# Redesigning a minibinder against a bacterial YdhG-like domain-containing protein

Target, the YdhG-like domain-containing protein: MAKVQKPTDIDAYISQFHSDVQAVLREVREAIHRAAPEAEETISYQMPAFRQHGILFYFAAWKGHIGLYPPISGDKAIEKAIARYAGPKGNLQFPLDEPMPLDLIERIVRLRVKQDAEKASAKWNKKAEHSRKPRTSRSSRNPFGIARTGG

Starting design, a 90-residue minibinder: SKKDKFIEEVASIFSEIIDKIEALGGYEKEVKGFRDMLDKAHKNRDAKGLDKLMQELTKFLNEKGLPELEEELINVRMAYAEDMEDFINN

Modelled complex:
């Protein structure tokens, strides 16, 4: 039984895998950086993650696929494009025995960056409304602690 | 209530994962610890306790090299993350 080291950063995480899986992980990591150049790398729950205002997403290598979490919503074109990769409960599985869809992954990342920024901006505007003139926004926000700071 | 349904669903899923760990054999002490945590969180309707158990299970499955179960648990975590956050704070 092989013992798995507890990685402290994404380099350490990647180093645990066979060289062909390492290459795929590096491609995905590079695509993420292209789409989110301001995102900070981190490890959470022993998985690679990226954050800006909050957690954008997690990704991990499994036996036959790269997993990407959490489920993606809020853009119908992207939702349609990712449907074939949807696994249990809507989390994404990108097969290792197929070309990695790097352009689609970049689109997903850009959507998450936009959603993260919108949530952060909405939180600030709610605070400003209590101290200044009212603005019309009735959007309800879910305080999700894994990927977002909440109220 | 919504919280009670959430507690029951998550507790049932964790019980199934713990049962799968037990079936592997050789983890009897760890299984007992996980079951004790689950029973306590379930009895007390403690969403924070379930979240702590989630973290401990994830750490264990990763450390022991059980990636299929670890992935199963992560899928559950991500599907219920919004409800978990709501009920930890409520």
């Amino acid at each position: 039984m092989a013992k798995v080291q507890k990685p402290t950063d994404i380099d350490a995480y990647i180093s645990q895998f066979h060289s062909d899986v390492q290459a795929v992980l590096r491609e995905v990591r590079e695509a993420i950086h292209r789409a989110a150049p301001e995102a900070e790398e981190t490890i959470s729950y022993q998985m690679p993650a990226f954050r800006q205002h909050g957690i954008l997403f997690y990704f991990a290598a499994w036996k036959g696929h790269i997993g990407l979490y959490p489920p993606i919503s809020g853009d119908k074109a992207i939702e349609k494009a990712i449907a074939r990769y949807a696994g249990p409960k809507g989390n994404l599985q990108f097969p290792l025995d197929e070309p990695m869809p790097l352009d689609l992954i970049e689109r997903i990342v850009r959507l998450r960056v936009k959603q993260d920024a919108e949530k952060a901006s909405a939180k600030w505007n709610k605070k400003a409304e209590h101290s200044r003139k009212p603005r019309t926004s009735r959007s309800s926000r879910n305080p999700f602690g894994i990927a977002r700071t909440g109220g | 209530s919504k919280k009670d349904k959430f507690i029951e669903e998550v507790a049932s899923i964790f019980s199934e994962i713990i049962d799968k760990i037990e079936a592997l054999g050789g983890y009897e002490k760890e299984v007992k610890g996980f079951r004790d945590m689950l029973d306590k969180a379930h009895k007390n309707r403690d969403a924070k306790g379930l979240d702590k158990l989630m973290q401990e299970l994830t750490k264990f499955l990763n450390e022991k090299g059980l990636p299929e179960l670890e992935e199963e648990l992560i899928n559950v975590r991500m599907a219920y993350a919004e409800d978990m956050e709501d009920f930890i704070n409520n």

The site on the target included an N-terminal loop (Val4 to Pro7) with nearby Gln16, a loop bearing Tyr45 and Gln46, and strands presenting Met47, Tyr58, Trp62, His65 and Tyr69. It also took in Pro88, Lys89, Asn91 and the basic helical residues Arg112 and Lys119.

All structures and binding outcomes here were computed, not measured. The starting design, which served as the first working design, could not be placed reliably on the target.

## Round 1: K59Q+K64M

The K59Q+K64M variant was expected to show weaker binding than the working design. Both replacements removed positive charge from binder helix 3. Neither design had a dependable pose, so contacts could not explain the decline.

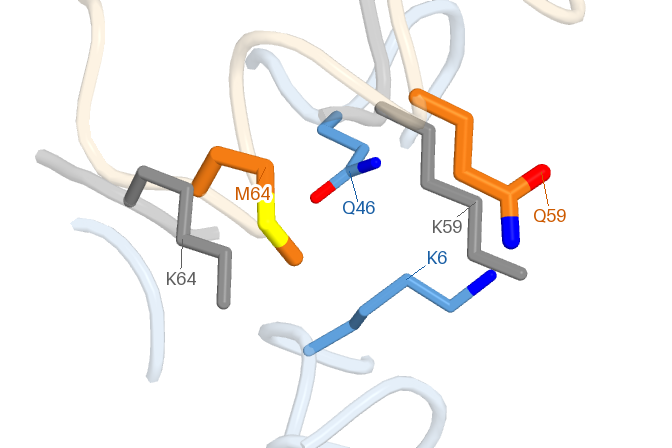
K59Q+K64M near target Lys6 and Gln46, with old side chains in gray, new ones in orange and target residues in blue. Here and below, any dashes link polar atoms that lie close in one sampled model; only those that persist from model to model count as bonds in the text.

## Round 2: K64Q+E71V

The K64Q+E71V variant, set against the working design, was predicted to be a weaker binder. It neutralized a lysine in binder helix 3 and exchanged an acid in helix 4 for a small hydrophobic residue. The binding mode remained unresolved.

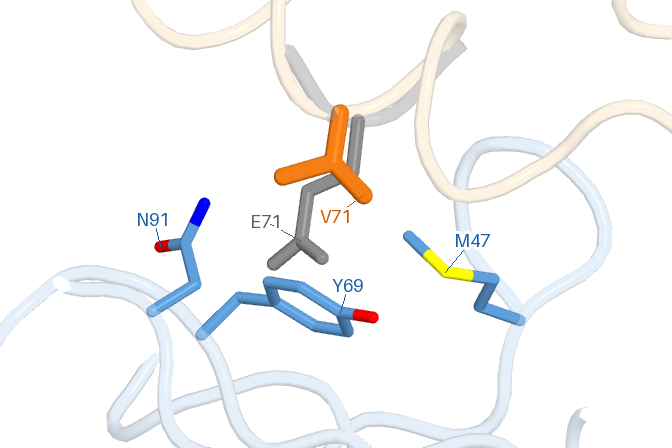
E71V near target Met47, Tyr69 and Asn91, with the old binder laid onto the new pose.

## Round 3: G65V+N75L

Modeling suggested that, upon G65V+N75L, the binder lost affinity. Hydrophobic side chains at a binder loop glycine and a helix 4 asparagine produced no trustworthy interface to interpret. The starting sequence stayed the working design.

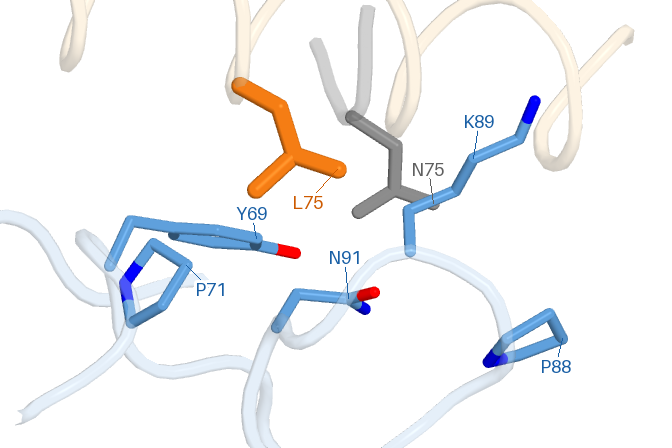
N75L with target Tyr69, Pro71, Pro88, Lys89 and Asn91.

## Round 4: N62Y+R77Q

The N62Y+R77Q mutant was predicted to bind far more avidly than the working design. A well-defined pose emerged, in which Tyr62 on binder helix 3 lay against target Val4, Gln5, Lys6, Pro7, Gln16 and Gln46 and hydrogen-bonded to Gln16. Gln77, on binder helix 4, made no lasting contact.

Tyrosine offers a broad ring for packing and a hydroxyl for a polar partner, which plausibly suited this patch, although the paired change left the credit undivided. Both replacements were carried forward.

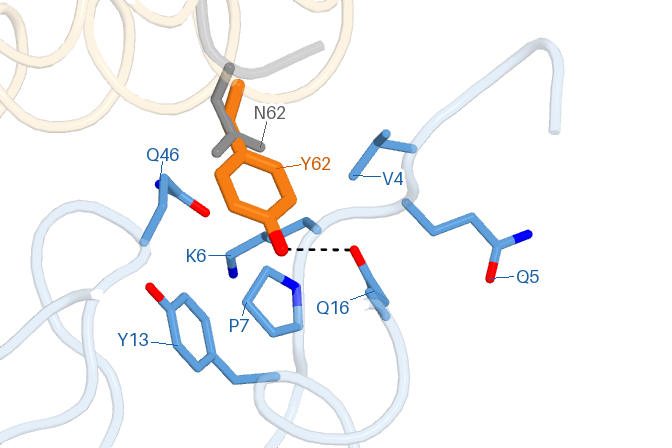
N62Y with target Val4 to Pro7, Tyr13, Gln16 and Gln46.

## Round 5: Q55R+Y62Q

In silico, the Q55R+Y62Q variant's affinity declined sharply relative to the working design. On binder helix 3, Gln62 packed and hydrogen-bonded only with target Gln46, and Arg55 merely grazed target Tyr45, against which Gln55 had rested.

Binder Asp51, Met54 and Thr58 also lost their hold on Tyr45. New contacts, from binder Asn75 to target Asn91 and binder Gln77 to Tyr45, apparently could not offset the loosening of helix 3.

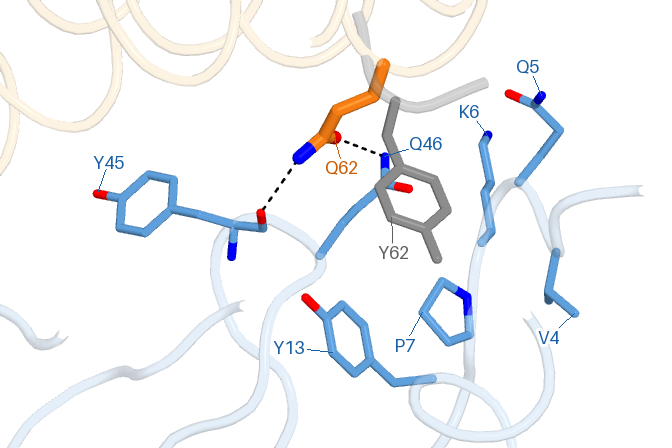
Y62Q with target Val4 to Pro7, Tyr13, Tyr45 and Gln46.

## Round 6: K59N+E71R

The K59N+E71R variant was expected to show much weaker binding than the working design. On binder helix 4, Glu71 had packed against target Trp62 and hydrogen-bonded to His65. Arg71 touched both but lacked the bond, perhaps because His65 needed an acceptor.

On helix 3, Asn59 traded the lysine's packing against target Lys6 for a hydrogen bond to Gln46, and binder Tyr62 lost Lys6 too. Either replacement could have been responsible.

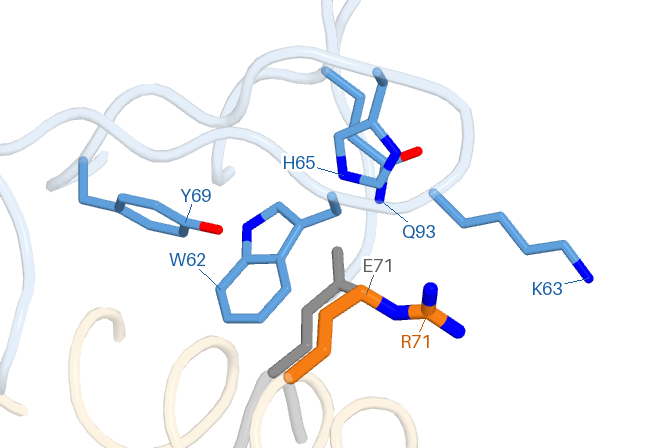
E71R with target Trp62, Lys63, His65, Tyr69 and Gln93.

## Round 7: N75Q+N89I

Set against the working design, N75Q+N89I was computed to be a weaker binder. Gln75 on binder helix 4 preserved the asparagine's packing against target Pro88 and its backbone hydrogen bond with Asn91. Binder position 89, on helix 5, had no stable contact before or after. The contacts left the loss unexplained.

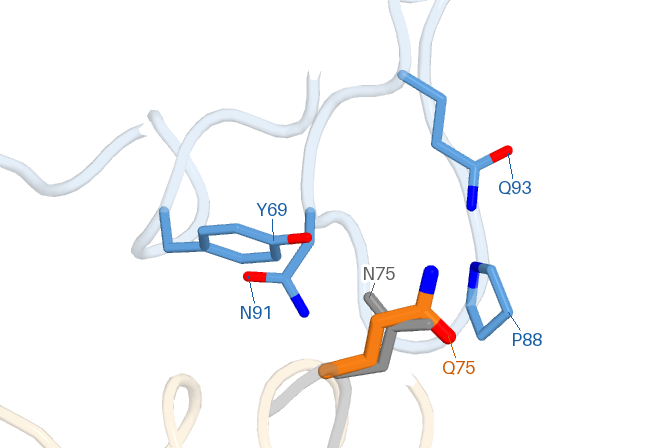
N75Q with target Tyr69, Pro88, Asn91 and Gln93.

## Round 8: E63Y+N75Y

Modeling suggested that E63Y+N75Y cost the binder much of its affinity. The variant no longer had a reliable pose. Binder Glu63, on helix 3, had only brushed target Val4 and Lys6, whereas Asn75 had fitted against target Pro88 and Asn91. A bulky ring at 75 may have crowded that spot, though Tyr63 could also have contributed.

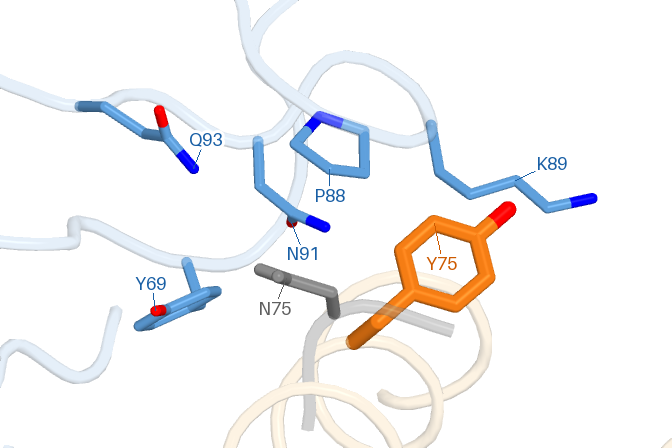
N75Y near target Tyr69, Pro88, Lys89 and Asn91, with the variant laid onto the earlier design's pose.

## Round 9: D36K+E82D

The D36K+E82D mutant was predicted to bind more avidly than the working design. On binder helix 5, shortening Glu82 to aspartate moved its salt bridge from target Lys119 to Arg112. Position 36, on binder helix 2, made no persistent contact with either charge.

The shorter acid may have paired better with arginine, but an indirect effect of the charge reversal remained possible. Both replacements joined the working design.

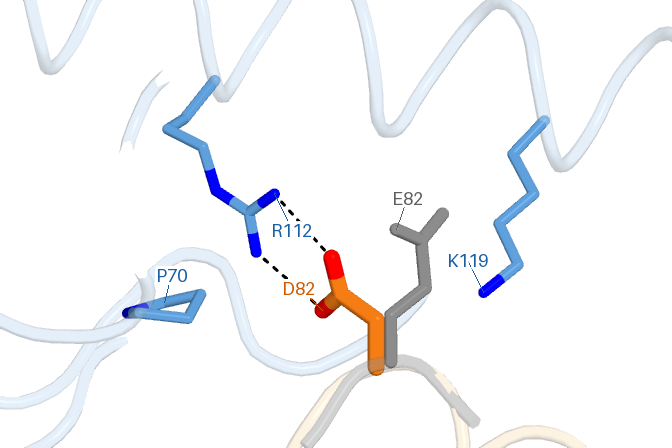
E82D with target Pro70, Arg112 and Lys119.

## Round 10: Y62D

In silico, the Y62D variant's affinity fell far below that of the working design. Binder Tyr62 had covered the target's N-terminal loop, Tyr13, Gln16 and Gln46, while the aspartate variant could not be placed with confidence. This single replacement isolated the position's importance, and suggested that a short acid could not stand in for the ring, even near target Lys6.

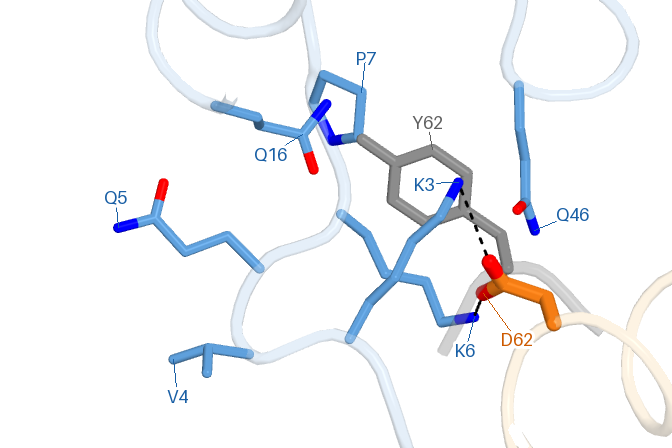
Y62D with target Lys3 to Pro7, Gln16 and Gln46.

## Round 11: V76S

The V76S variant was expected to show stronger binding than the working design. At this position on binder helix 4, valine and serine alike only skimmed target Lys89, so contacts did not account for the gain. A small polar residue may have been more comfortable at the interface rim. Ser76 was kept.

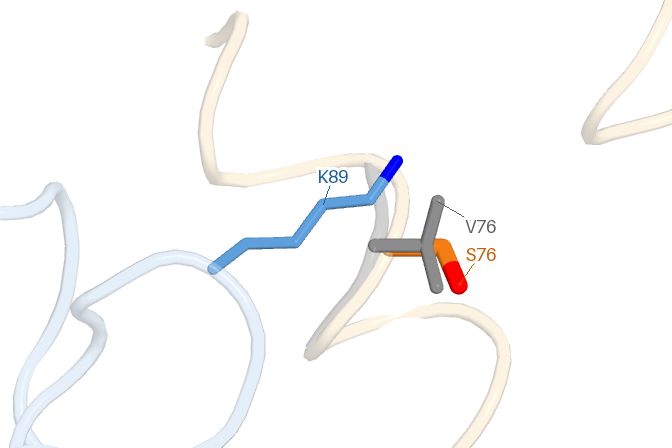
V76S with target Lys89.

## Round 12: I74R+M84Y

The I74R+M84Y variant, set against the working design, was a far weaker binder by prediction. Ile74 on binder helix 4 had nestled against target Met47, Trp62 and Tyr69. Arg74 kept those neighbors and added a hydrogen bond to the target's Tyr45 backbone. Position 84, on binder helix 5, stayed in marginal contact with Tyr45.

Binder Ala81 gained packing against target Tyr58 and Pro70, but binder Lys59 and Tyr62 lost theirs against target Lys6 and Gln16, respectively. Burying a charge among hydrophobic residues was a plausible cause, though it was not tested alone.

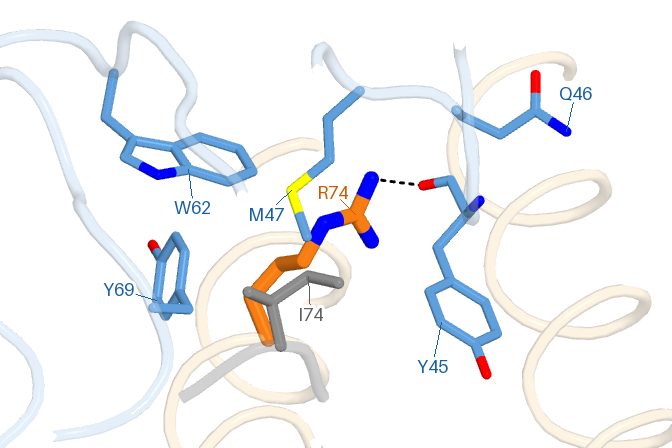
I74R with target Tyr45, Gln46, Met47, Trp62 and Tyr69.

## Round 13: Y62H+E63F

Modeling suggested that, upon Y62H+E63F, the binder roughly retained its affinity. Binder His62 packed only against target Gln46, Phe63 lacked the glutamate's faint contacts, and binder Lys59 lost target Lys6.

The reduced contacts did not explain the tie. Histidine's flat ring may have substituted for tyrosine's, or Phe63 may have compensated indirectly. The working design was unchanged.

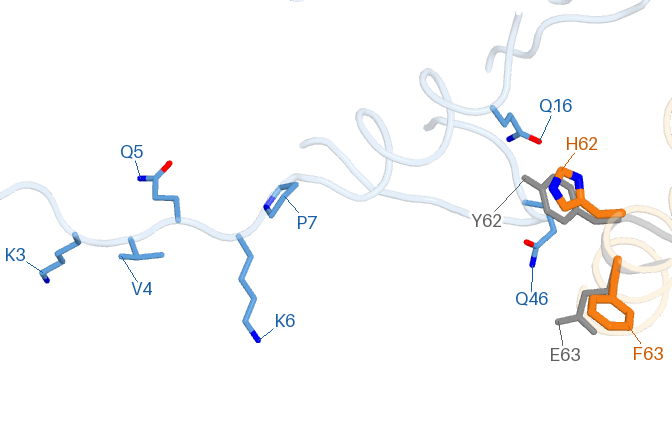
Y62H+E63F with target Lys3 to Pro7, Gln16 and Gln46.

## Round 14: Y62I+D86N

The Y62I+D86N mutant was predicted to bind less avidly than the working design. Binder Ile62 reached target Lys3 and Gln46 but gave up Gln5 to Pro7 and Gln16. On binder helix 5, neutralizing Asp86 removed a salt bridge to target Lys119.

Binder Glu70 gained a salt bridge to target Lys3, while binder Asn75 came away from target Pro88. Losing the ring, the charge or both could have caused the decline.

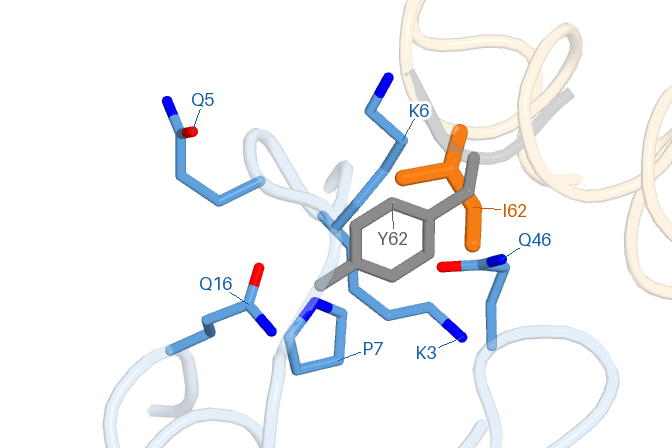
Y62I with target Lys3, Gln5 to Pro7, Gln16 and Gln46.

## Round 15: E71P

In silico, the E71P variant's affinity dropped steeply relative to the working design, and no convincing pose remained. Proline could not reproduce binder Glu71's hydrogen bond to target His65 beside Trp62. Lacking a backbone amide hydrogen, it may also have distorted helix 4.

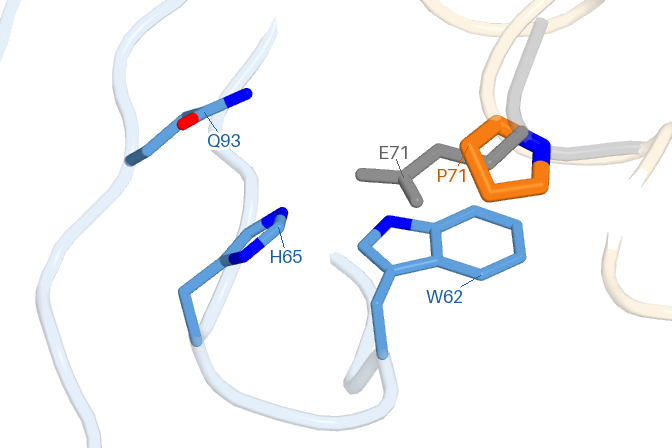
E71P near target Trp62, His65 and Gln93, with the variant laid onto the earlier design's pose.

## The resulting design and what the target favored

The best design carried D36K+N62Y+V76S+R77Q+E82D. It had a confidently modeled interface and was predicted to bind far better than the start.

Final sequence: SKKDKFIEEVASIFSEIIDKIEALGGYEKEVKGFRKMLDKAHKNRDAKGLDKLMQELTKFLYEKGLPELEEELINSQMAYADDMEDFINN

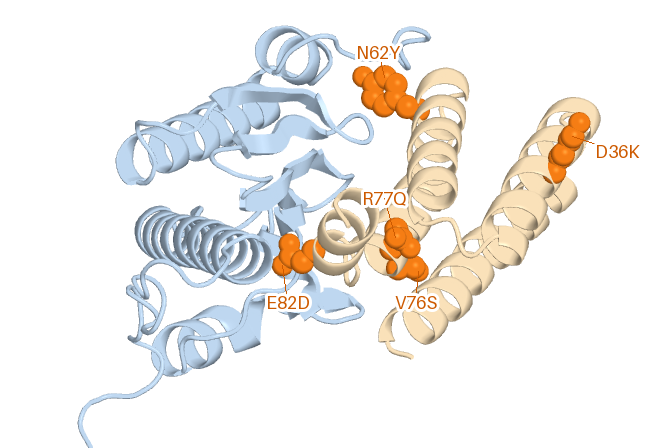
The whole final complex, with the target in pale blue, the binder in pale orange and side chains that differ from the start as orange spheres.

On binder helix 3, the predictions favored an aromatic ring at position 62. Tyrosine spanned the target's N-terminal loop, Gln16 and Gln46, and histidine matched it when accompanied by Phe63. Binder Asp51, Met54, Gln55 and Thr58 gathered around target Tyr45, while binder Lys59 lay against target Lys6.

On helix 4, they favored a hydrogen-bonding glutamate at 71 facing target His65, a hydrophobic isoleucine at 74 against target Met47, Trp62 and Tyr69, a compact asparagine at 75 beside target Pro88 and Asn91, and serine over valine at 76. Binder Met78, never varied, added packing against target Tyr45, Met47, Tyr58 and Tyr69. On helix 5, aspartates at 82 and 86 complemented target Arg112 and Lys119.

The clearest things to avoid, by prediction, were aspartate at binder position 62 and proline at 71. Paired replacements argued less directly against glutamine or isoleucine at 62, arginine at 55, 71 or 74, larger residues at 75, and loss of the charge at 86.